Fitting a minibinder to a Desulfovibrio thioredoxin domain

The site on this thioredoxin domain-containing protein from Desulfovibrio posed a mixed chemical problem: aromatic and aliphatic side chains lay among charged and amide groups. A binder had to cover the greasy surfaces without stranding their polar neighbors. All structures and binding changes described here were predicted, not measured.

Target: MFRALALWMFLMLAAVPAWAQSAPSGLLTDLELPGPLTREQADYLGVPKDAASFRLSEIKGEYLLLEVFSMYCPHCQREAARVNELYQAVAASPYAGRILFLGLGAGNSVFEVEVFRKQYKVPFPLFADPDFLIHKAVGQVGTPCFLFLKLPGGGQGLPILDSLIGGFGDTQAFLQRLVRAGRIEK

Starting binder: GFLEDMKMPDPGSPEEARRFAKKFVDVALNPDNTIKPEARAGFAKLAKMLPARYEAVERELRERLARA

Computed backbone of the complex, before any changes:
Amino acid sequence: MFRALALWMFLMLAAVPAWAQSAPSGLLTDLELPGPLTREQADYLGVPKDAASFRLSEIKGEYLLLEVFSMYCPHCQREAARVNELYQAVAASPYAGRILFLGLGAGNSVFEVEVFRKQYKVPFPLFADPDFLIHKAVGQVGTPCFLFLKLPGGGQGLPILDSLIGGFGDTQAFLQRLVRAGRIEK
Amino acid sequence: GFLEDMKMPDPGSPEEARRFAKKFVDVALNPDNTIKPEARAGFAKLAKMLPARYEAVERELRERLARA
């Protein structure tokens, strides 16, 4: 199938479900992610290295940008460099260290997540979700999906400050969108 | 999900496909060039989901095994 043809048919089908996927809103369940973590991952997230699992609420930070992706998702592959650019843009901004990044590989094994990480040189932690259990808990969203979360959250979950299904476009514009959504002061 | 049901065209250039193939094989093989158990399902899944990427992976694997 020619790429133009597949994209065209996708647009035709998407017209039928114009109301289809609303981006997640409200509270995100305090998801449990698998360990063990590398030292680098544990240091970045502020979570004990040897934990068998950890919850999002245990991450030491102010805000978390969670990307739901798949190694097999062509849109995710095309956007990977842009997400890395956003990561670097945060580090180069007045908001350095205040937005942590984390990726969840929907339906991906540890192997598939590692391939994606190495191929696209992803600078932040990626986690496997081989049975779609965590993906189901976030609403079975299409990929890529970005959830901007307030840390550490409360007993009822983590506030979703902003969310987006699909690519986010201009990196600096998206950074400012997150800053506004979090009401983040310099 | 939705993306899995569409046999999506491979993104990027031939150079990106070759880089992908090298990374895939690097992650898939033990130091003795045997395939890691956790990687075996990934070959079949890649062939189904991204066939052009699989062709590049298969070529890379053959080249490595021939040099070993």
């Amino acid at each position: 199938m020619f790429r133009a043809l597949a994209l065209w048919m996708f647009l035709m089908l998407a017209a039928v479900p114009a109301w289809a996927q609303s981006a997640p809103s409200g509270l995100l369940t305090d998801l449990e992610l698998p360990g063990p973590l590398t030292r680098e991952q544990a240091d970045y997230l502020g979570v004990p290295k040897d934990a068998a699992s950890f919850r999002l609420s245990e991450i030491k930070g102010e805000y978390l940008l969670l990307e739901v992706f798949s190694m097999y998702c062509p849109h995710c592959q095309r956007e990977a460099a842009r997400v890395n650019e956003l990561y670097q843009a945060v580090a180069a901004s007045p908001y350095a260290g205040r937005i942590l990044f984390l990726g969840l590989g929907a339906g991906n094994s540890v192997f598939e997540v590692e391939v994606f990480r190495k191929q696209y040189k992803v600078p932040f932690p990626l986690f496997a979700d081989p049975d779609f259990l965590i993906h189901k808990a976030v609403g079975q969203v299409g990929t890529p999906c970005f959830l901007f979360l307030k840390l550490p959250g409360g007993g009822q979950g983590l506030p979703i400050l902003d969310s987006l299904i699909g690519g986010f476009g201009d990196t600096q514009a998206f950074l400012q969108r997150l800053v506004r959504a979090g009401r983040i002061e310099k | 999900g939705f993306l899995e049901d569409m046999k999506m065209p491979d993104p990027g250039s031939p150079e990106e496909a070759r880089r992908f193939a090298k990374k895939f094989v690097d992650v898939a093989l033990n130091p003795d060039n045997t395939i890691k158990p956790e990687a075996r399902a990934g070959f079949a899944k890649l062939a189904k989901m991204l066939p052009a990427r699989y062709e590049a992976v298969e070529r890379e694997l053959r080249e490595r095994l021939a040099r070993a």

Below, residues numbered up to 68 belong to the binder, and higher numbers to the target. Initially, the binder's second helix lay against M71, F111, V115 and Q119, while its third covered Y72 and formed a salt bridge from K45 to E112.

The first round made K23->S and V27->L, which seemed to leave predicted affinity higher. On the second helix, lysine had rested against Q119; serine hydrogen-bonded to it and also touched K118. The longer leucine kept valine's contacts with F111, E114, V115 and K118. The pose shifted, and neither substitution could be credited alone. The pair became the current lead.

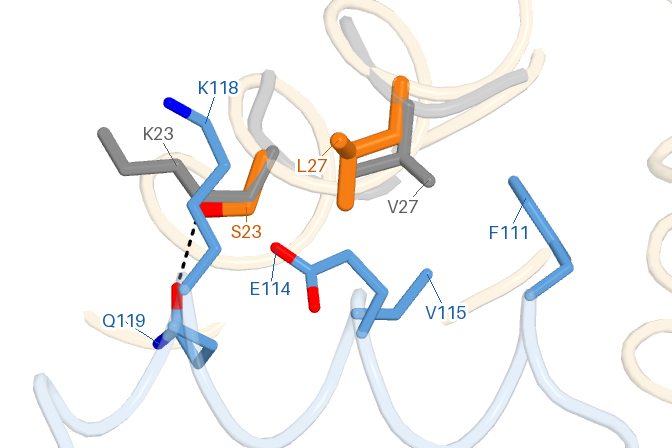
K23->S and V27->L near target F111, E114, V115, K118 and Q119, with old side chains gray, new ones orange and target residues blue. In every panel, a dashed line is a polar contact in that particular model; the description keeps to bonds found in a majority of the models.

Introduced next, A39->V was a setback for predicted binding. Both residues met F111 from the third helix, so the branched valine gained no partner and may have crowded the ring. A new hydrogen bond from E16 to Y120 did not compensate.

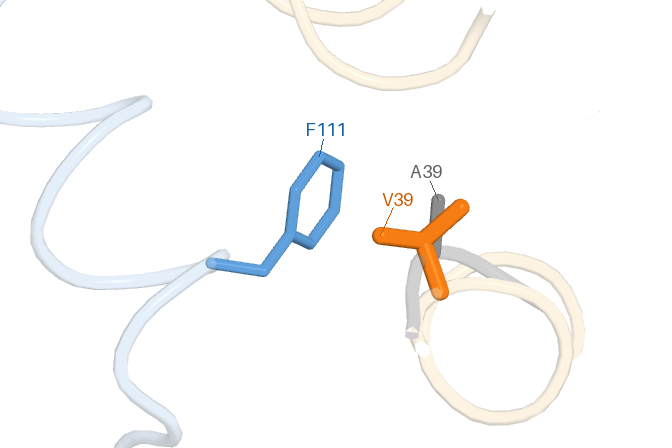
A39->V beside target F111.

After M8->P and F20->W, modelled binding moved upward from the current lead. On the second helix, tryptophan preserved phenylalanine's packing on M71, V115 and Q119, and hydrogen-bonded to Y120, plausibly through the indole NH that phenylalanine lacks. The loop methionine had only grazed R78 and E79, and proline made no steady contact. S23 lost its contacts, but both substitutions were carried forward.

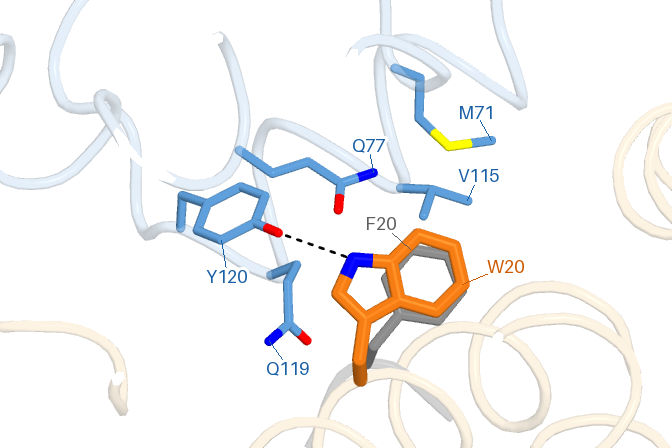
F20->W among target M71, V115, Q119 and Y120.

L27->R gave a far looser predicted binder than the current lead, with no reliable pose. Leucine had lain against E114, V115 and K118. Arginine probably suited this spot poorly because it brought positive charge beside a valine and a lysine, despite the nearby glutamate.

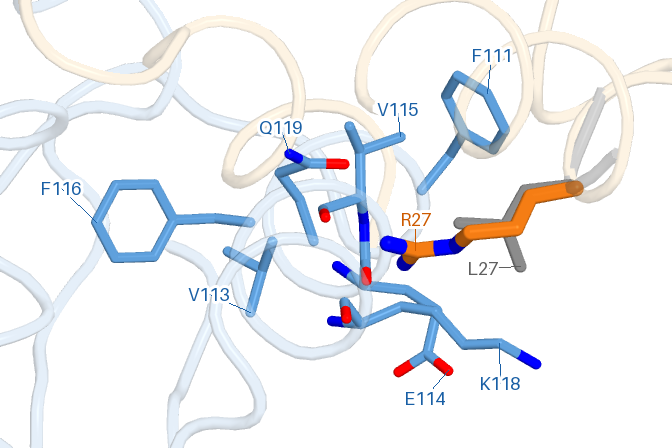
L27->R laid onto the earlier design's pose, near target F111, E114, V115 and K118.

For P11->K with W20->Y, the computed verdict was a large loss. The variant could not be placed with confidence. The loop proline had packed on R78, which lysine might repel, and tyrosine may not have reproduced tryptophan's combination of packing and bonding to Y120. Either could have been responsible.

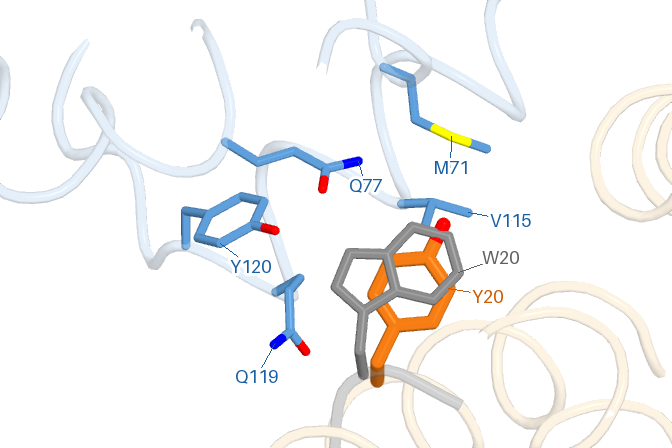
W20->Y near target M71, V115, Q119 and Y120.

P8->I with L27->M appeared to leave predicted affinity lower. Neither residue at position 8 held a steady contact. Methionine kept leucine's partners and added F111, which E38 also reached. The contacts did not explain the decline, though methionine's flexibility may have carried a cost.

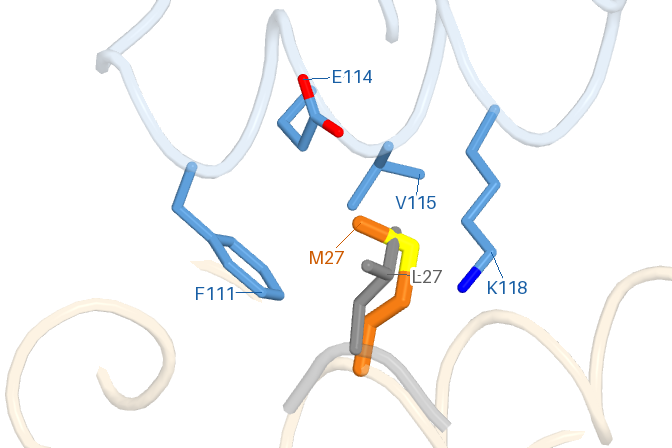
L27->M against target F111, E114, V115 and K118.

Together, F24->L and L50->M were a major setback for predicted binding. Leucine still met F111 and V115 from the second helix, and methionine still met Y72 from its loop. However, the pose shifted, and W20 lost M71, V115 and its bond to Y120. The flat ring at 24 may have been seating the whole helix.

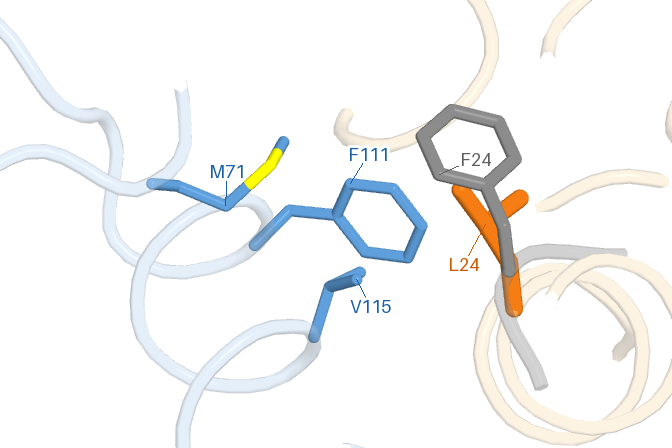
F24->L near target M71, F111 and V115.

With A28->S and A39->G, modelled binding fell sharply, and no dependable pose emerged. The two alanines had touched F111 from the second and third helices. Serine added polarity beside that ring, while glycine removed a methyl group and may have loosened its helix.

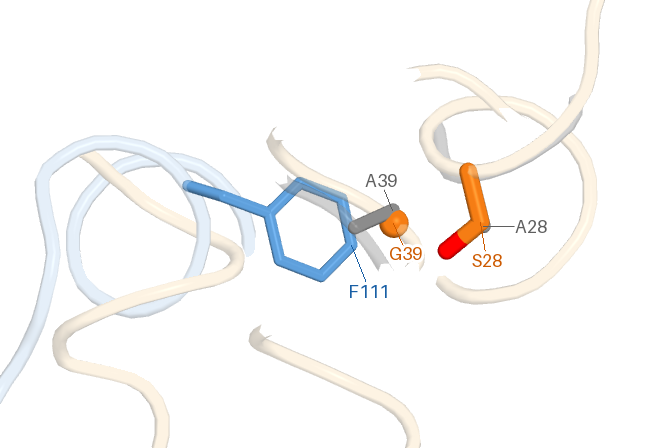
A28->S and A39->G laid onto the earlier design's pose, beside target F111.

G42->S produced a tighter predicted binder than the current lead, and replaced it. In the third helix, glycine had scarcely reached Y72 and E112. Serine packed on F111 and E112 and hydrogen-bonded to the latter, suggesting that a small hydroxyl-bearing side chain filled a gap beside the carboxylate. Elsewhere, L27 and E38 gained F111 and L50 gained P74, while W20 lost V115.

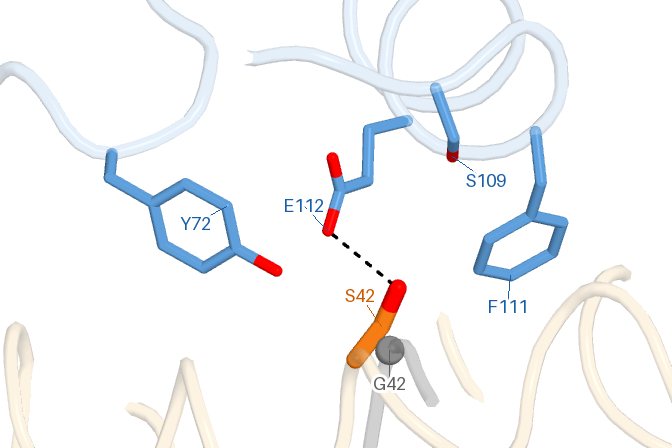
G42->S among target Y72, S109, F111 and E112.

The computed verdict on R19->K with L46->F was a heavy loss. Arginine had only brushed Q119 from the second helix, and lysine held no steady contact. In the third helix, phenylalanine met Y72 as leucine had, but S42 lost F111. The rigid ring may have nudged that helix away.

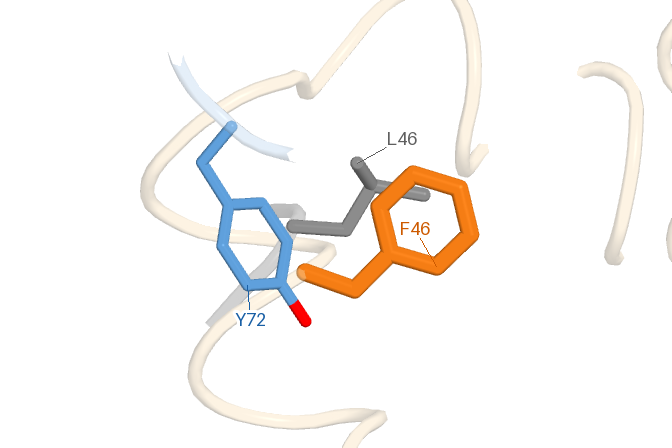
L46->F beside target Y72.

P8->F with F24->N seemed to leave predicted affinity much lower. Proline, by then touching A81, gave way to a ring that reached Y72 and P74. Asparagine kept V115 but lost F111, consistent with a small amide being a poor match for an aromatic face. The pose shifted, costing W20 its bond to Y120 and a backbone hydrogen bond to Q119 that it made in the current lead.

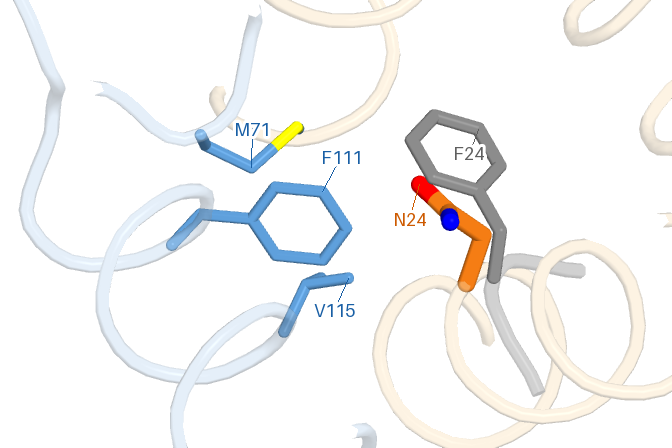
F24->N near target M71, F111 and V115.

Introducing K7->E and F24->R was a severe setback for predicted binding, leaving no trustworthy pose. The loop lysine had made no steady contact, so the likelier cause was a charge replacing the ring against F111 and V115. Every replacement of F24 so far had fared badly, though each came with a second substitution.

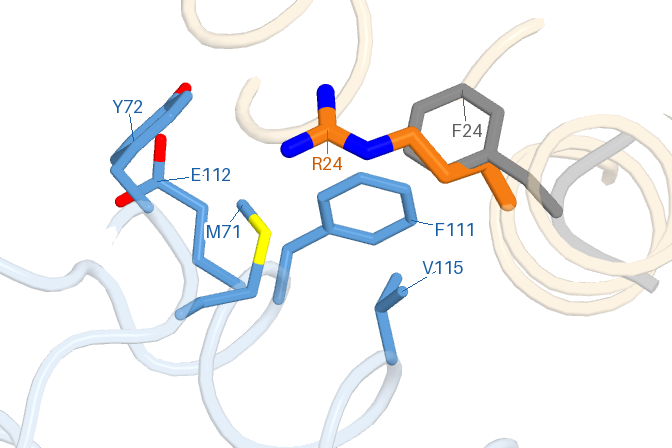
F24->R near target M71, Y72, F111, E112 and V115.

After L46->W alone, modelled binding moved steeply downward, and the complex could not be confidently posed. Leucine had packed on Y72. Together with the phenylalanine variant, this suggested too little room there for an aromatic ring.

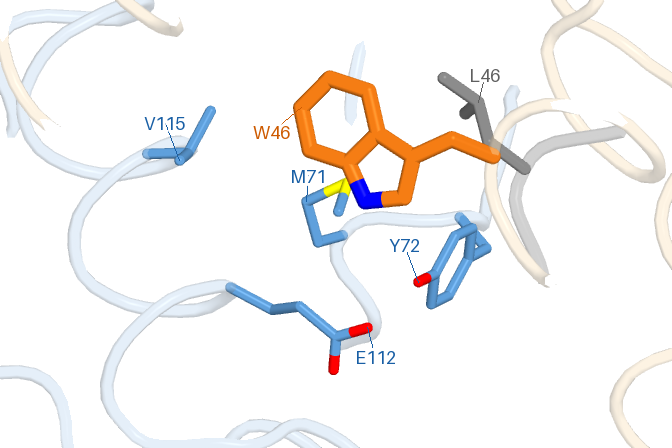
L46->W near target M71, Y72, E112 and V115.

D5->P with E38->W yielded a much looser predicted binder than the current lead. Position 5 made no steady contact either way, though proline could have disturbed the first helix. In the third helix, tryptophan touched F111 as glutamate had, but the pose shifted, A28 lost F111, and W20 lost both hydrogen bonds. The added bulk may have displaced its neighbors.

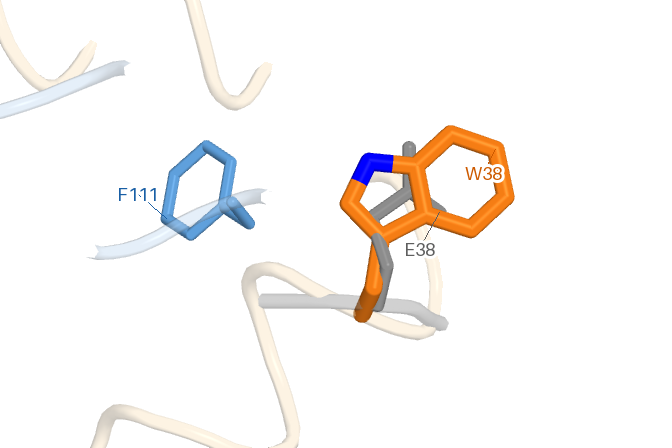
E38->W beside target F111.

For A28->W, the computed verdict was a large loss, with no credible pose. Alanine had sat directly against F111, and its small space probably could not take an indole.

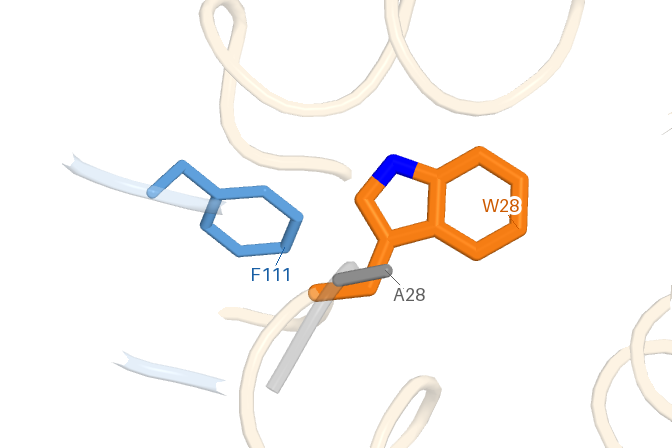
A28->W beside target F111.

K45->F with L50->F appeared to leave predicted affinity far lower. Both rings touched Y72, but removing the third helix's lysine eliminated the salt bridge to E112 and a hydrogen bond to the G107 backbone, which no phenylalanine side chain can supply. Position 50 lost P74. In the shifted pose, M49 left Y72 and W20 lost both hydrogen bonds; new contacts from F2 to F132 and S23 to Q119 did not make up for this.

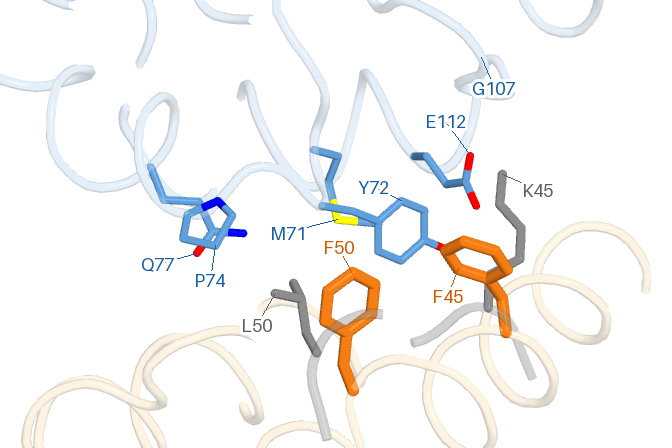
K45->F and L50->F near target Y72, P74, G107 and E112.

R19->Y with R53->T was a setback for predicted binding. Tyrosine, like arginine, only skimmed Q119. In the fourth helix, R53 had hydrogen-bonded to Q77, which the shorter threonine apparently could not reach. The pose shifted and L50 lost P74.

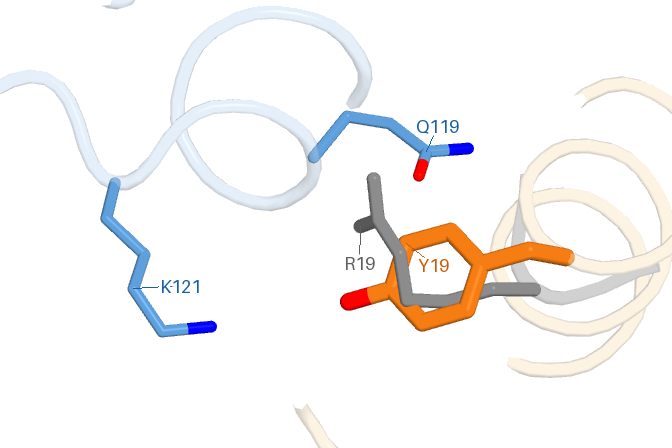
R19->Y near target Q119 and K121.

The best design overall came from the ninth round and carried M8->P, F20->W, K23->S, V27->L and G42->S. Its predicted binding was far better than that of the starting binder, and its modelled interface was confident.

Final binder: GFLEDMKPPDPGSPEEARRWAKSFVDLALNPDNTIKPEARASFAKLAKMLPARYEAVERELRERLARA

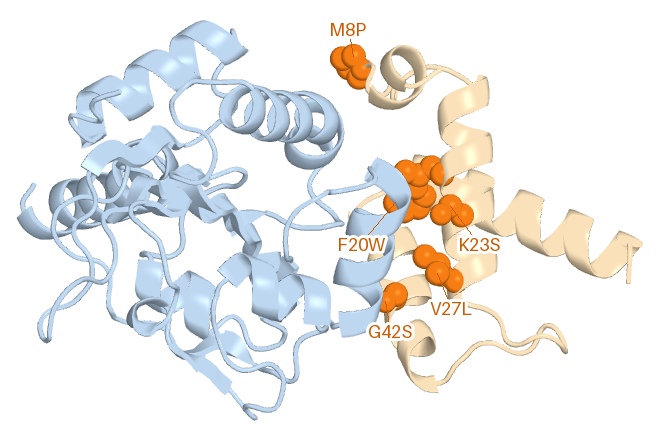
The whole final complex, with the target pale blue, the binder pale orange and side chains differing from the start as orange spheres.

For this target, the predictions favored a close-fitting nonpolar surface around F111 and V115: phenylalanine at binder position 24, leucine at 27, and small alanines at 28 and 39. Tryptophan at 20 combined packing on M71 with bonding to Y120, while L46, M49 and L50 gave Y72 aliphatic cover. The favored polar groups each had a partner: serine at 42 for E112, lysine at 45 for E112 and the G107 backbone, and arginine at 53 for Q77.

The predictions argued against arginine at 27 and extra bulk at 28, 39 or 46. With less certainty, because those substitutions came in pairs, they also disfavored replacing W20 or F24, adding large rings at 38 or 50, and removing the polar bonds at 45 and 53.